Student: An arginine juts from a loop of the target, an ester cyclase from Pseudomonadota, and a 70-residue minibinder gathers two aspartates and a tyrosine around it.

The target sequence: MKTSIRLSLAALATCAMPSIAAAAEVSDTDALAMTRPQAILVAGDIPKARLREILKPIDAFYGFWVNGSLRLLDAAISSNFIDHTLPPGRPQGPTGPATASKGFLAAVPGLKVTVVQRLVVADRVVSQLRFTGQFTGRFGDHVGHGQTVDFIATDIVEVAHGRITDNWHLEDNLTFLQQIGVVPR

The starting binder: MLILFSDDAKVIDRFVDDEGNPNLVVEDDGEEYDLVFDEESGFFIELSEDGKVYYLYDPDDYLIQIFKVA

Modelled complex:
């Protein structure tokens, strides 16, 4: 049977909130819906078509942090990707984010990523992020007992040729490590 | 989201209908869907440069779905 669907704003408005499942079960559609920016500010007069090209990989990148999807990551980052603030132990280049995602989602299954605001200046994009969830998995030698995780980050990327090529980022790791019991409060 | 396609949903055809609207034919879990992209809706699709996926955007230019190409 063939079903014809006309897309409309009314259909979007009636969409139920995506069901939050374990990270391995969150669809790309749900991940993208969960990371829609709450606010976007664009500096200057960027043509709409160019803004679309800049933001296209950005939307996929933050969806990826929800569910670890390699489809979303492949849509987001360049094969020449460079992390300029590379955390200790993370591989440099395009395999770094996939490695990091596995670690985070192993510790905090069902991690929620919120994009509180996004600023666009030419081909540079800043996202203010909030990470929330429950530490129910494992982080190194530490086993989760349901401790609340709630910390922020600021993430800066540069986009070229429809992909993220460069990343500068800072997470409130002290808060995170205190929440999960790695560091005393 | 108006439509919840699985991550395995794939585009099996594309055409322009009698009203001039682009259509994607999507197969998901054994069912076929014609997605109609009339101009006034503001939704649009874009084929990736390697031809392996279609990106679906809403009227605010936000990415809401990726479809594999069969």
């Amino acid at each position: 049977m063939k079903t014809s669907i006309r897309l409309s704003l009314a259909a979007l408005a009636t969409c139920a909130m995506p069901s939050i499942a374990a990270a391995a079960e969150v669809s790309d559609t749900d991940a993208l819906a969960m990371t829609r920016p709450q606010a976007i500010l664009v500096a200057g007069d960027i043509p709409k078509a160019r803004l679309r090209e800049i933001l296209k990989p950005i939307d996929a990148f933050y969806g990826f942090w929800v569910n670890g999807s390699l489809r979303l990551l492949d849509a987001a980052i360049s094969s020449n990707f460079i992390d300029h603030t590379l955390p200790p132990g993370r591989p440099q280049g395009p395999t770094g984010p996939a490695t990091a995602s596995k670690g985070f989602l192993a510790a905090v299954p069902g991690l929620k990523v919120t994009v509180v605001q996004r600023l666009v200046v030419a081909d540079r994009v800043v996202s203010q992020l909030r990470f929330t969830g429950q530490f129910t998995g494992r982080f190194g030698d530490h086993v989760g007992h349901g401790q609340t995780v709630d910390f922020i980050a600021t993430d800066i990327v540069e986009v070229a040729h429809g992909r993220i090529t460069d990343n500068w980022h800072l997470e409130d790791n002290l808060t995170f490590l205190q929440q999960i019991g790695v560091v005393p409060r | 989201m108006l439509i919840l396609f699985s991550d395995d949903a794939k585009v099996i055809d594309r055409f322009v209908d009698d009203e001039g609207n682009p259509n994607l034919v999507v197969e998901d879990d054994g069912e076929e869907y014609d997605l109609v992209f009339d101009e006034e809706s503001g939704f649009f699709i874009e084929l990736s440069e390697d031809g392996k996926v279609y990106y679906l955007y809403d009227p605010d230019d936000y990415l809401i779905q990726i479809f594999k190409v069969a």

Which arginine is it, and how should I read each round?

Tutor: It is the target's Arg36. Every structure and effect on binding here is a computational prediction, with nothing measured. Each round alters the current lead, meaning the best design so far, and is judged against it.

Student: Can I order arginine in place of the binder's Tyr55 without worrying about losing binding?

Tutor: No, predicted binding drops sharply. Tyr55 sits on a strand and rests against the target's Lys56, while the variant has no reliable placement on the target. An aromatic ring suits a lysine's long side chain, and a second positive charge there plausibly repels it.

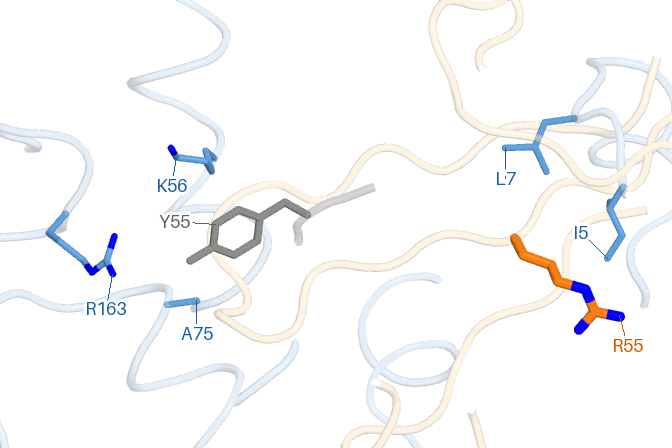
Arginine in place of Tyr55 near target Ile5, Leu7 and Lys56, with the old side chain gray, the new one orange and target residues blue. The close-ups each come from a single predicted structure, whose polar contacts are dashed; the discussion ignores those that don't recur across predictions.

Student: What's the binding outcome of leucine in place of the binder's Asp7?

Tutor: A large predicted reduction. This loop aspartate forms a salt bridge with target Arg71 and a hydrogen bond to the backbone of target Asp28. Leucine's side chain can do neither, which may be why no convincing complex emerges.

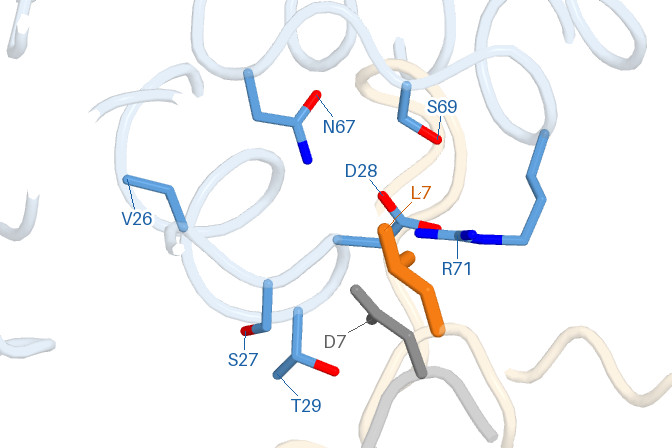
Leucine in place of Asp7, with target Ser27, Asp28 and Arg71.

Student: I need a binder at least as good as the current lead. Does valine in place of Phe44 clear that bar?

Tutor: Yes, and it is predicted to surpass it by far. Both side chains lie against target Arg52 from a binder strand, but with valine, the binder's Leu63 also reaches target Lys56. The smaller residue may let the surfaces settle closer. Val44 is carried forward.

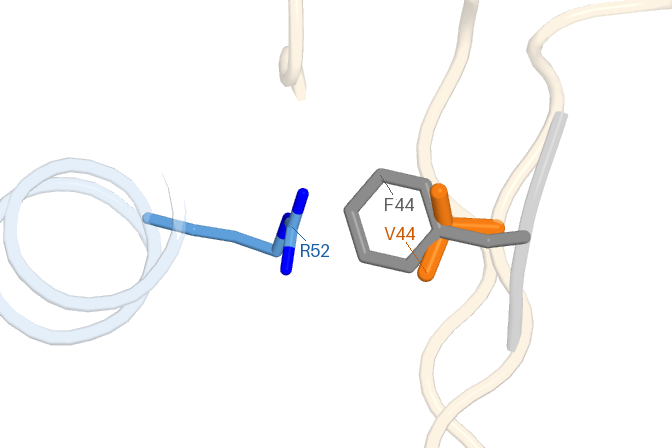
Valine in place of Phe44, beside target Arg52.

Student: Can I safely order proline in place of Asp7 together with phenylalanine in place of Asp34?

Tutor: No, binding is expected to fall steeply, and the variant cannot be placed with confidence. Proline removes the carboxylate that meets target Arg71. Binder Asp34, on a strand, pairs its backbone with target Ile5 and Leu7. The earlier leucine result makes position 7 a suspect, but this round cannot separate the substitutions.

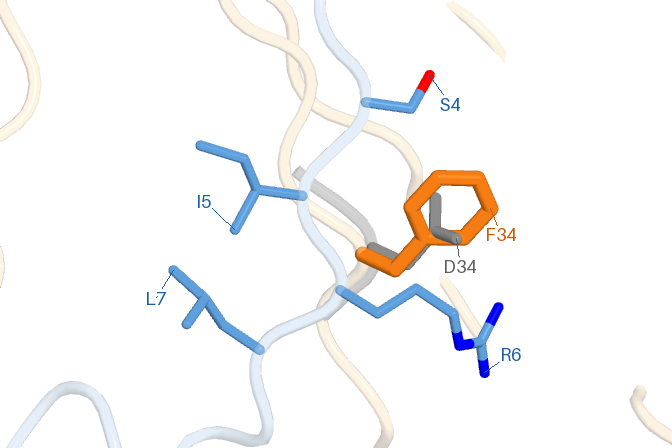
Phenylalanine in place of Asp34, with target Ser4, Ile5, Arg6 and Leu7.

Student: What does leucine in place of Asp34 do to binding on its own?

Tutor: No meaningful shift is predicted. The backbone hydrogen bond to target Ile5 survives, though the one to Leu7 goes. Main-chain pairing needs no carboxylate, which probably explains the tolerance. The current lead keeps Asp34.

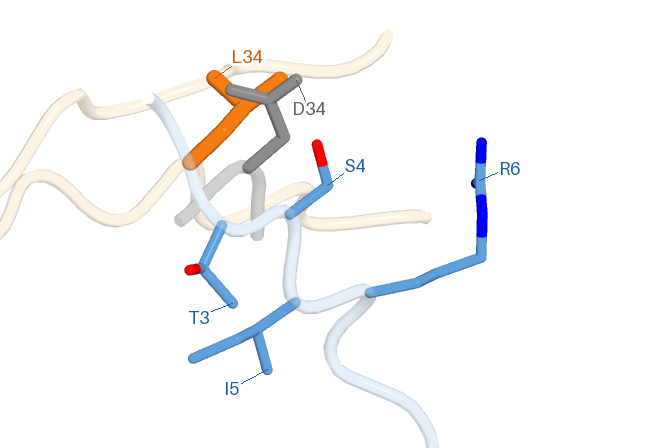
Leucine in place of Asp34, alongside target Thr3, Ser4, Ile5 and Arg6.

Student: Does serine in place of the binder's Tyr62 at least match the current lead?

Tutor: No, it falls short in the prediction. From its loop, tyrosine nestles against target Leu32, Arg36, Pro37 and Asp59, and hydrogen bonds to the backbone of Leu32 and Arg36. Serine offers only a hydrogen bond to Arg36, and seems too small to fill the space.

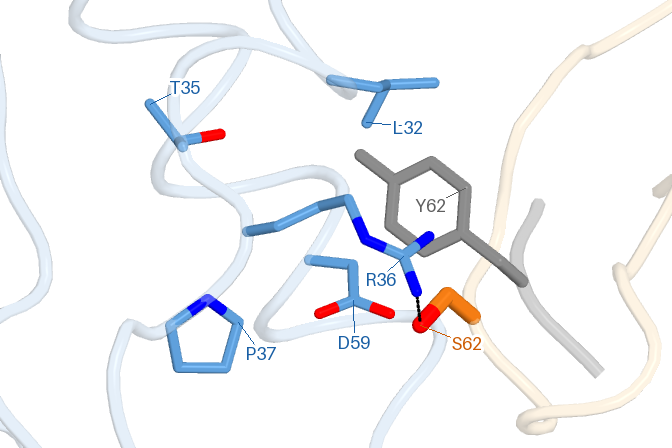
Serine in place of Tyr62, among target Leu32, Arg36, Pro37 and Asp59.

Student: Could I order that same serine plus alanine in place of Asp61 without losing binding?

Tutor: Yes, predicted binding holds steady. Ser62 only grazes target Arg36 and Asp59. Next door, Ala61 gives up salt bridges to target Lys48 and Arg52 and lies against Leu51 and Arg52. Since serine alone hurts, alanine appears to compensate. The current lead takes neither substitution from this round.

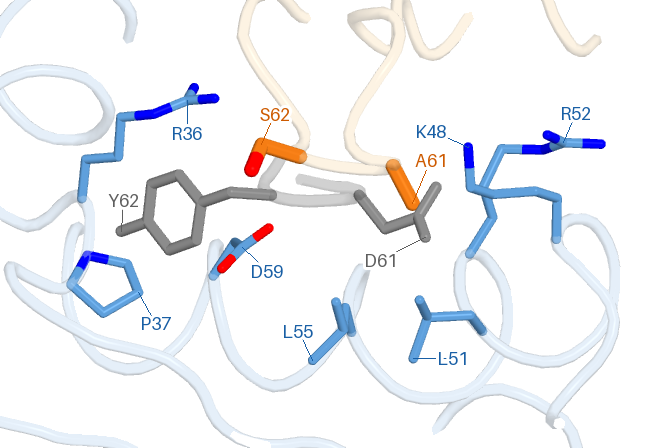
Serine in place of Tyr62 and alanine in place of Asp61, with target Arg36, Lys48, Leu51, Arg52 and Asp59.

Student: What's the binding outcome of glutamate in place of Asp7?

Tutor: A computed reduction. Glutamate keeps the salt bridge to target Arg71 and the bond to Asp28's backbone, but no longer fits snugly against Ser27 and Asp28. Charge alone seems insufficient, and the shorter reach of aspartate probably suits this spot.

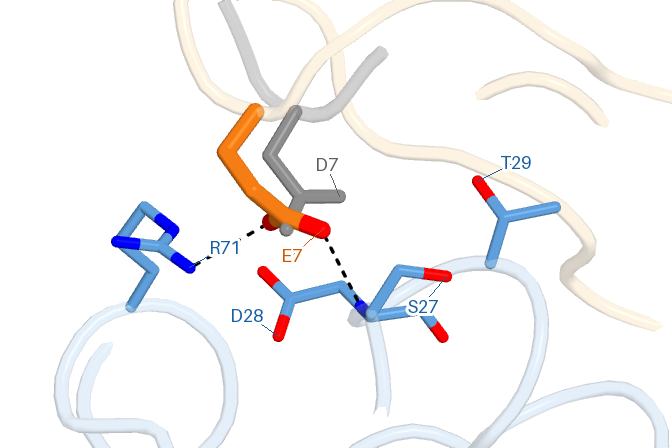
Glutamate in place of Asp7, with target Ser27, Asp28, Thr29 and Arg71.

Student: Does leucine in place of Asp7, combined with threonine in place of Asp34, clear the bar?

Tutor: No, it is predicted to fall far short, with no dependable bound arrangement. Leucine again removes the charged partner of target Arg71. That could account for the result, given its earlier showing alone, while threonine's own effect is unknown.

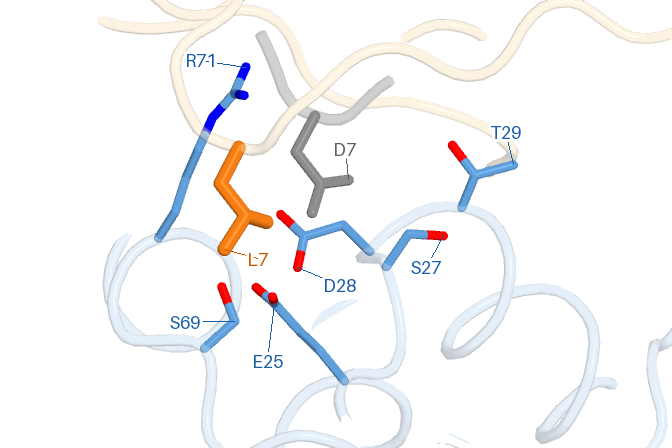
Leucine in place of Asp7, near target Glu25, Ser27, Asp28 and Arg71.

Student: Can I order tryptophan in place of the binder's Val36 without worry?

Tutor: No, modelled binding drops heavily. This strand valine only brushes target Arg6, Leu7 and Leu9. A bulky indole might crowd that segment, but the variant gives no trustworthy complex in which to check.

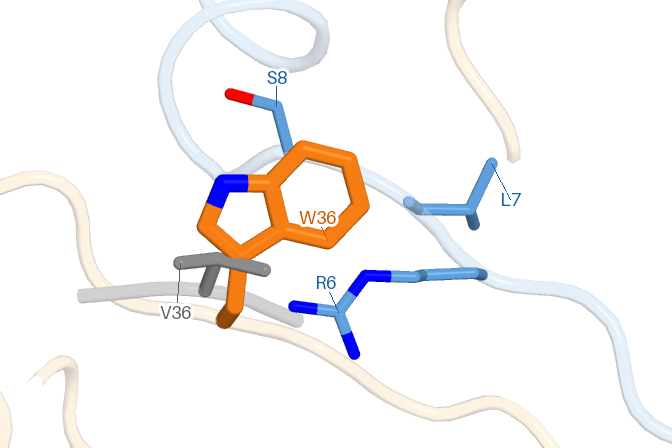
Tryptophan in place of Val36, beside target Arg6, Leu7 and Ser8.

Student: What happens to binding with leucine in place of the binder's Val11?

Tutor: It is predicted to weaken. Neither residue at this strand position keeps a steady hold on the target. Elsewhere, binder Glu32 gains contact with target Lys2, and binder Phe43 loses target Leu9. These contacts don't clearly explain the drop.

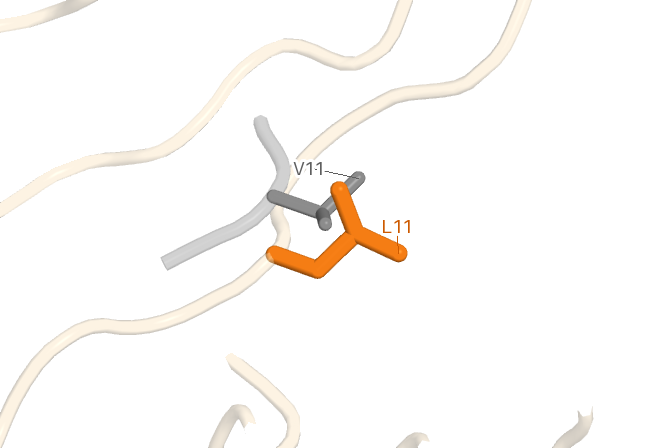
Leucine in place of Val11, with no target residue close enough to draw.

Student: Is alanine in place of Asp61, by itself, at least as good as the current lead?

Tutor: Yes, and it surpasses it in predicted binding. Alanine stays against target Arg52 while losing the salt bridges to Lys48 and Arg52, and binder Glu32 picks up target Lys2. Perhaps those bridges fail to repay the cost of stripping water from aspartate. Ala61 joins Val44 in the current lead.

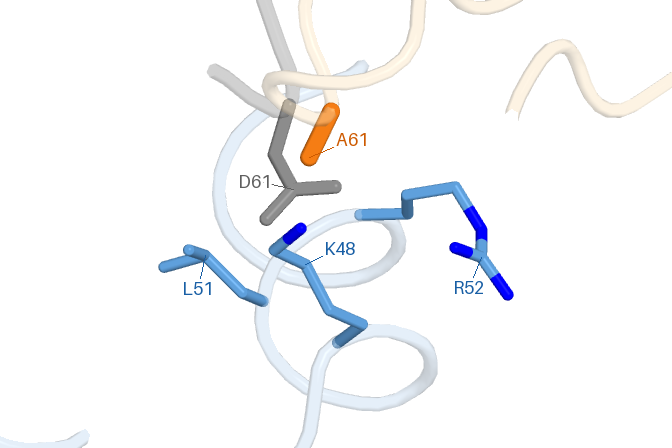
Alanine in place of Asp61, with target Lys48, Leu51 and Arg52.

Student: Can I order valine in place of Glu31 and keep binding?

Tutor: Yes, binding is expected to hold. This strand glutamate only skims target Met1 and Thr3, and valine makes no lasting contact. The binder shifts on the target, yet neither side chain seems to contribute much. Glu31 stays.

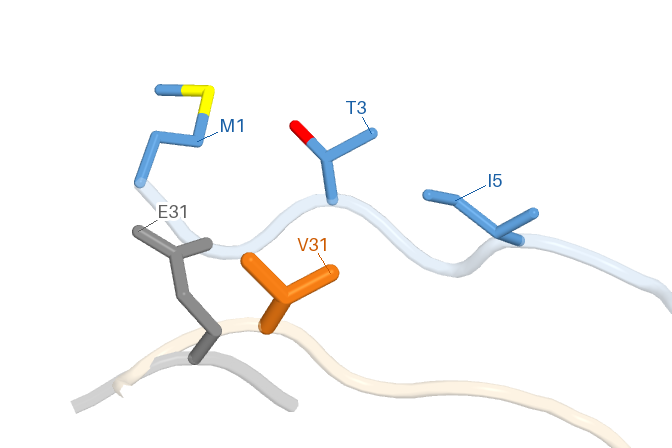
Valine in place of Glu31, near target Met1, Thr3 and Ile5.

Student: What's the binding outcome of phenylalanine in place of Tyr33?

Tutor: No meaningful shift in the prediction. Either ring on this strand covers target Thr3 and Ile5, so the hydroxyl looks dispensable. Binder Ile3 gains contact with target Ile5, and binder Ala61 with target Leu51, without evident benefit. Tyr33 stays.

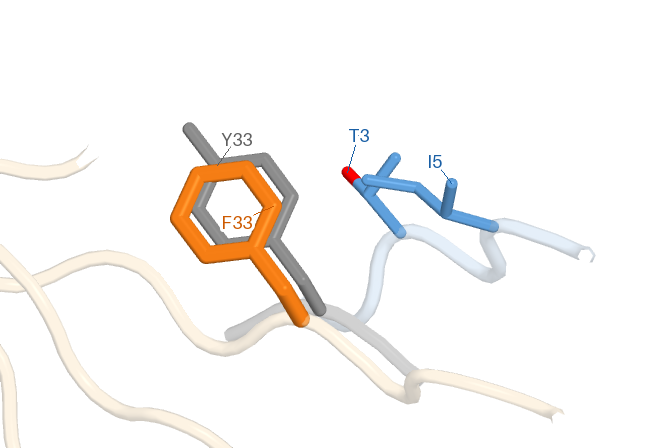
Phenylalanine in place of Tyr33, beside target Thr3 and Ile5.

Student: Does tyrosine in place of Phe5, with glutamate in place of Asp7, measure up to the current lead?

Tutor: No, its computed binding falls short. Either ring at binder loop position 5 makes only glancing contact. Glu7 still leans on target Arg71, but lacks the salt bridge and the backbone hydrogen bond, while remaining near the negative charge of target Asp28. That agrees with glutamate's earlier result, though tyrosine's share is unresolved.

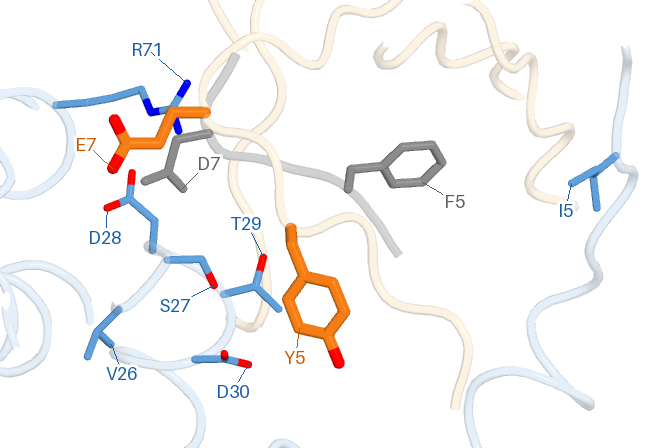
Glutamate in place of Asp7 and tyrosine in place of Phe5, with target Ser27, Asp28, Asp30 and Arg71.

Student: Can I order phenylalanine in place of Leu2 and lysine in place of Leu4 without losing binding?

Tutor: Yes, binding is predicted to improve. In this binder loop, position 2 trades a faint touch on target Thr29 for faint ones on Ala10 and Ala11. Leu4 rests on target Leu12, whereas Lys4 meets Ala13 and forms a salt bridge with target Asp30. That charge pair is a plausible reason, but neither substitution is tested alone. Both are carried forward.

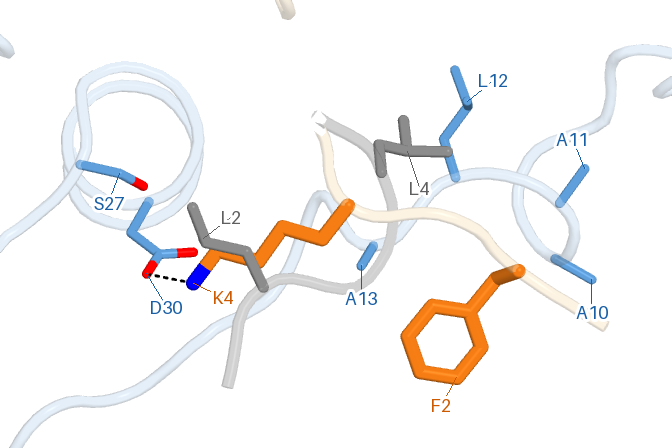
Phenylalanine in place of Leu2 and lysine in place of Leu4, with target Ala10, Ala11, Leu12, Ala13 and Asp30.

Student: Which design comes out best overall?

Tutor: The one with Phe2, Lys4, Val44 and Ala61. Its interface is confidently modelled, and its predicted binding is far better than the starting binder's.

Its sequence: MFIKFSDDAKVIDRFVDDEGNPNLVVEDDGEEYDLVFDEESGFVIELSEDGKVYYLYDPDAYLIQIFKVA

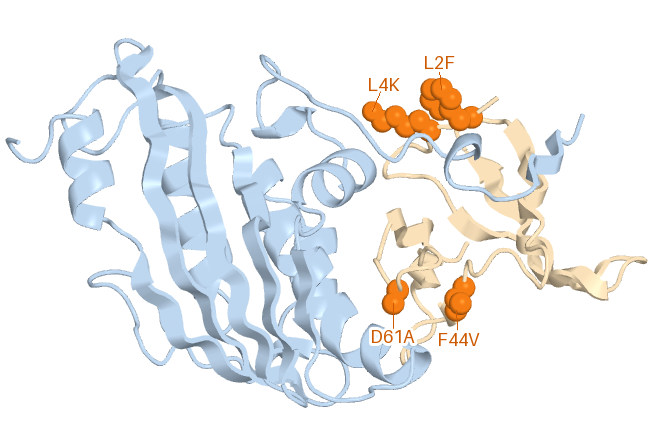
The whole final complex, with the target pale blue, the binder pale orange and side chains that differ from the start as orange spheres.

Student: So what does this target want from a binder?

Tutor: The predictions favor aspartate at binder position 7, facing target Arg71, and tyrosines at 55 and 62, against target Lys56 and Arg36 respectively. Near target Arg52 they prefer small nonpolar side chains, valine at 44 and alanine at 61. They also favor Phe2 and Lys4 as a pair, with the lysine meeting target Asp30.

In the final model, binder residues 32, 34 and 36 pair their backbones with the target's N-terminal stretch, beside a ring at 33 that can be tyrosine or phenylalanine. Binder Asp58 and Asp60 bridge to target Arg36, and binder Leu63 lies against the target's helices, though no round tests those three.

The predictions argue against arginine at 55, tryptophan at 36, leucine at 11, serine at 62, and replacing Asp7, even with glutamate.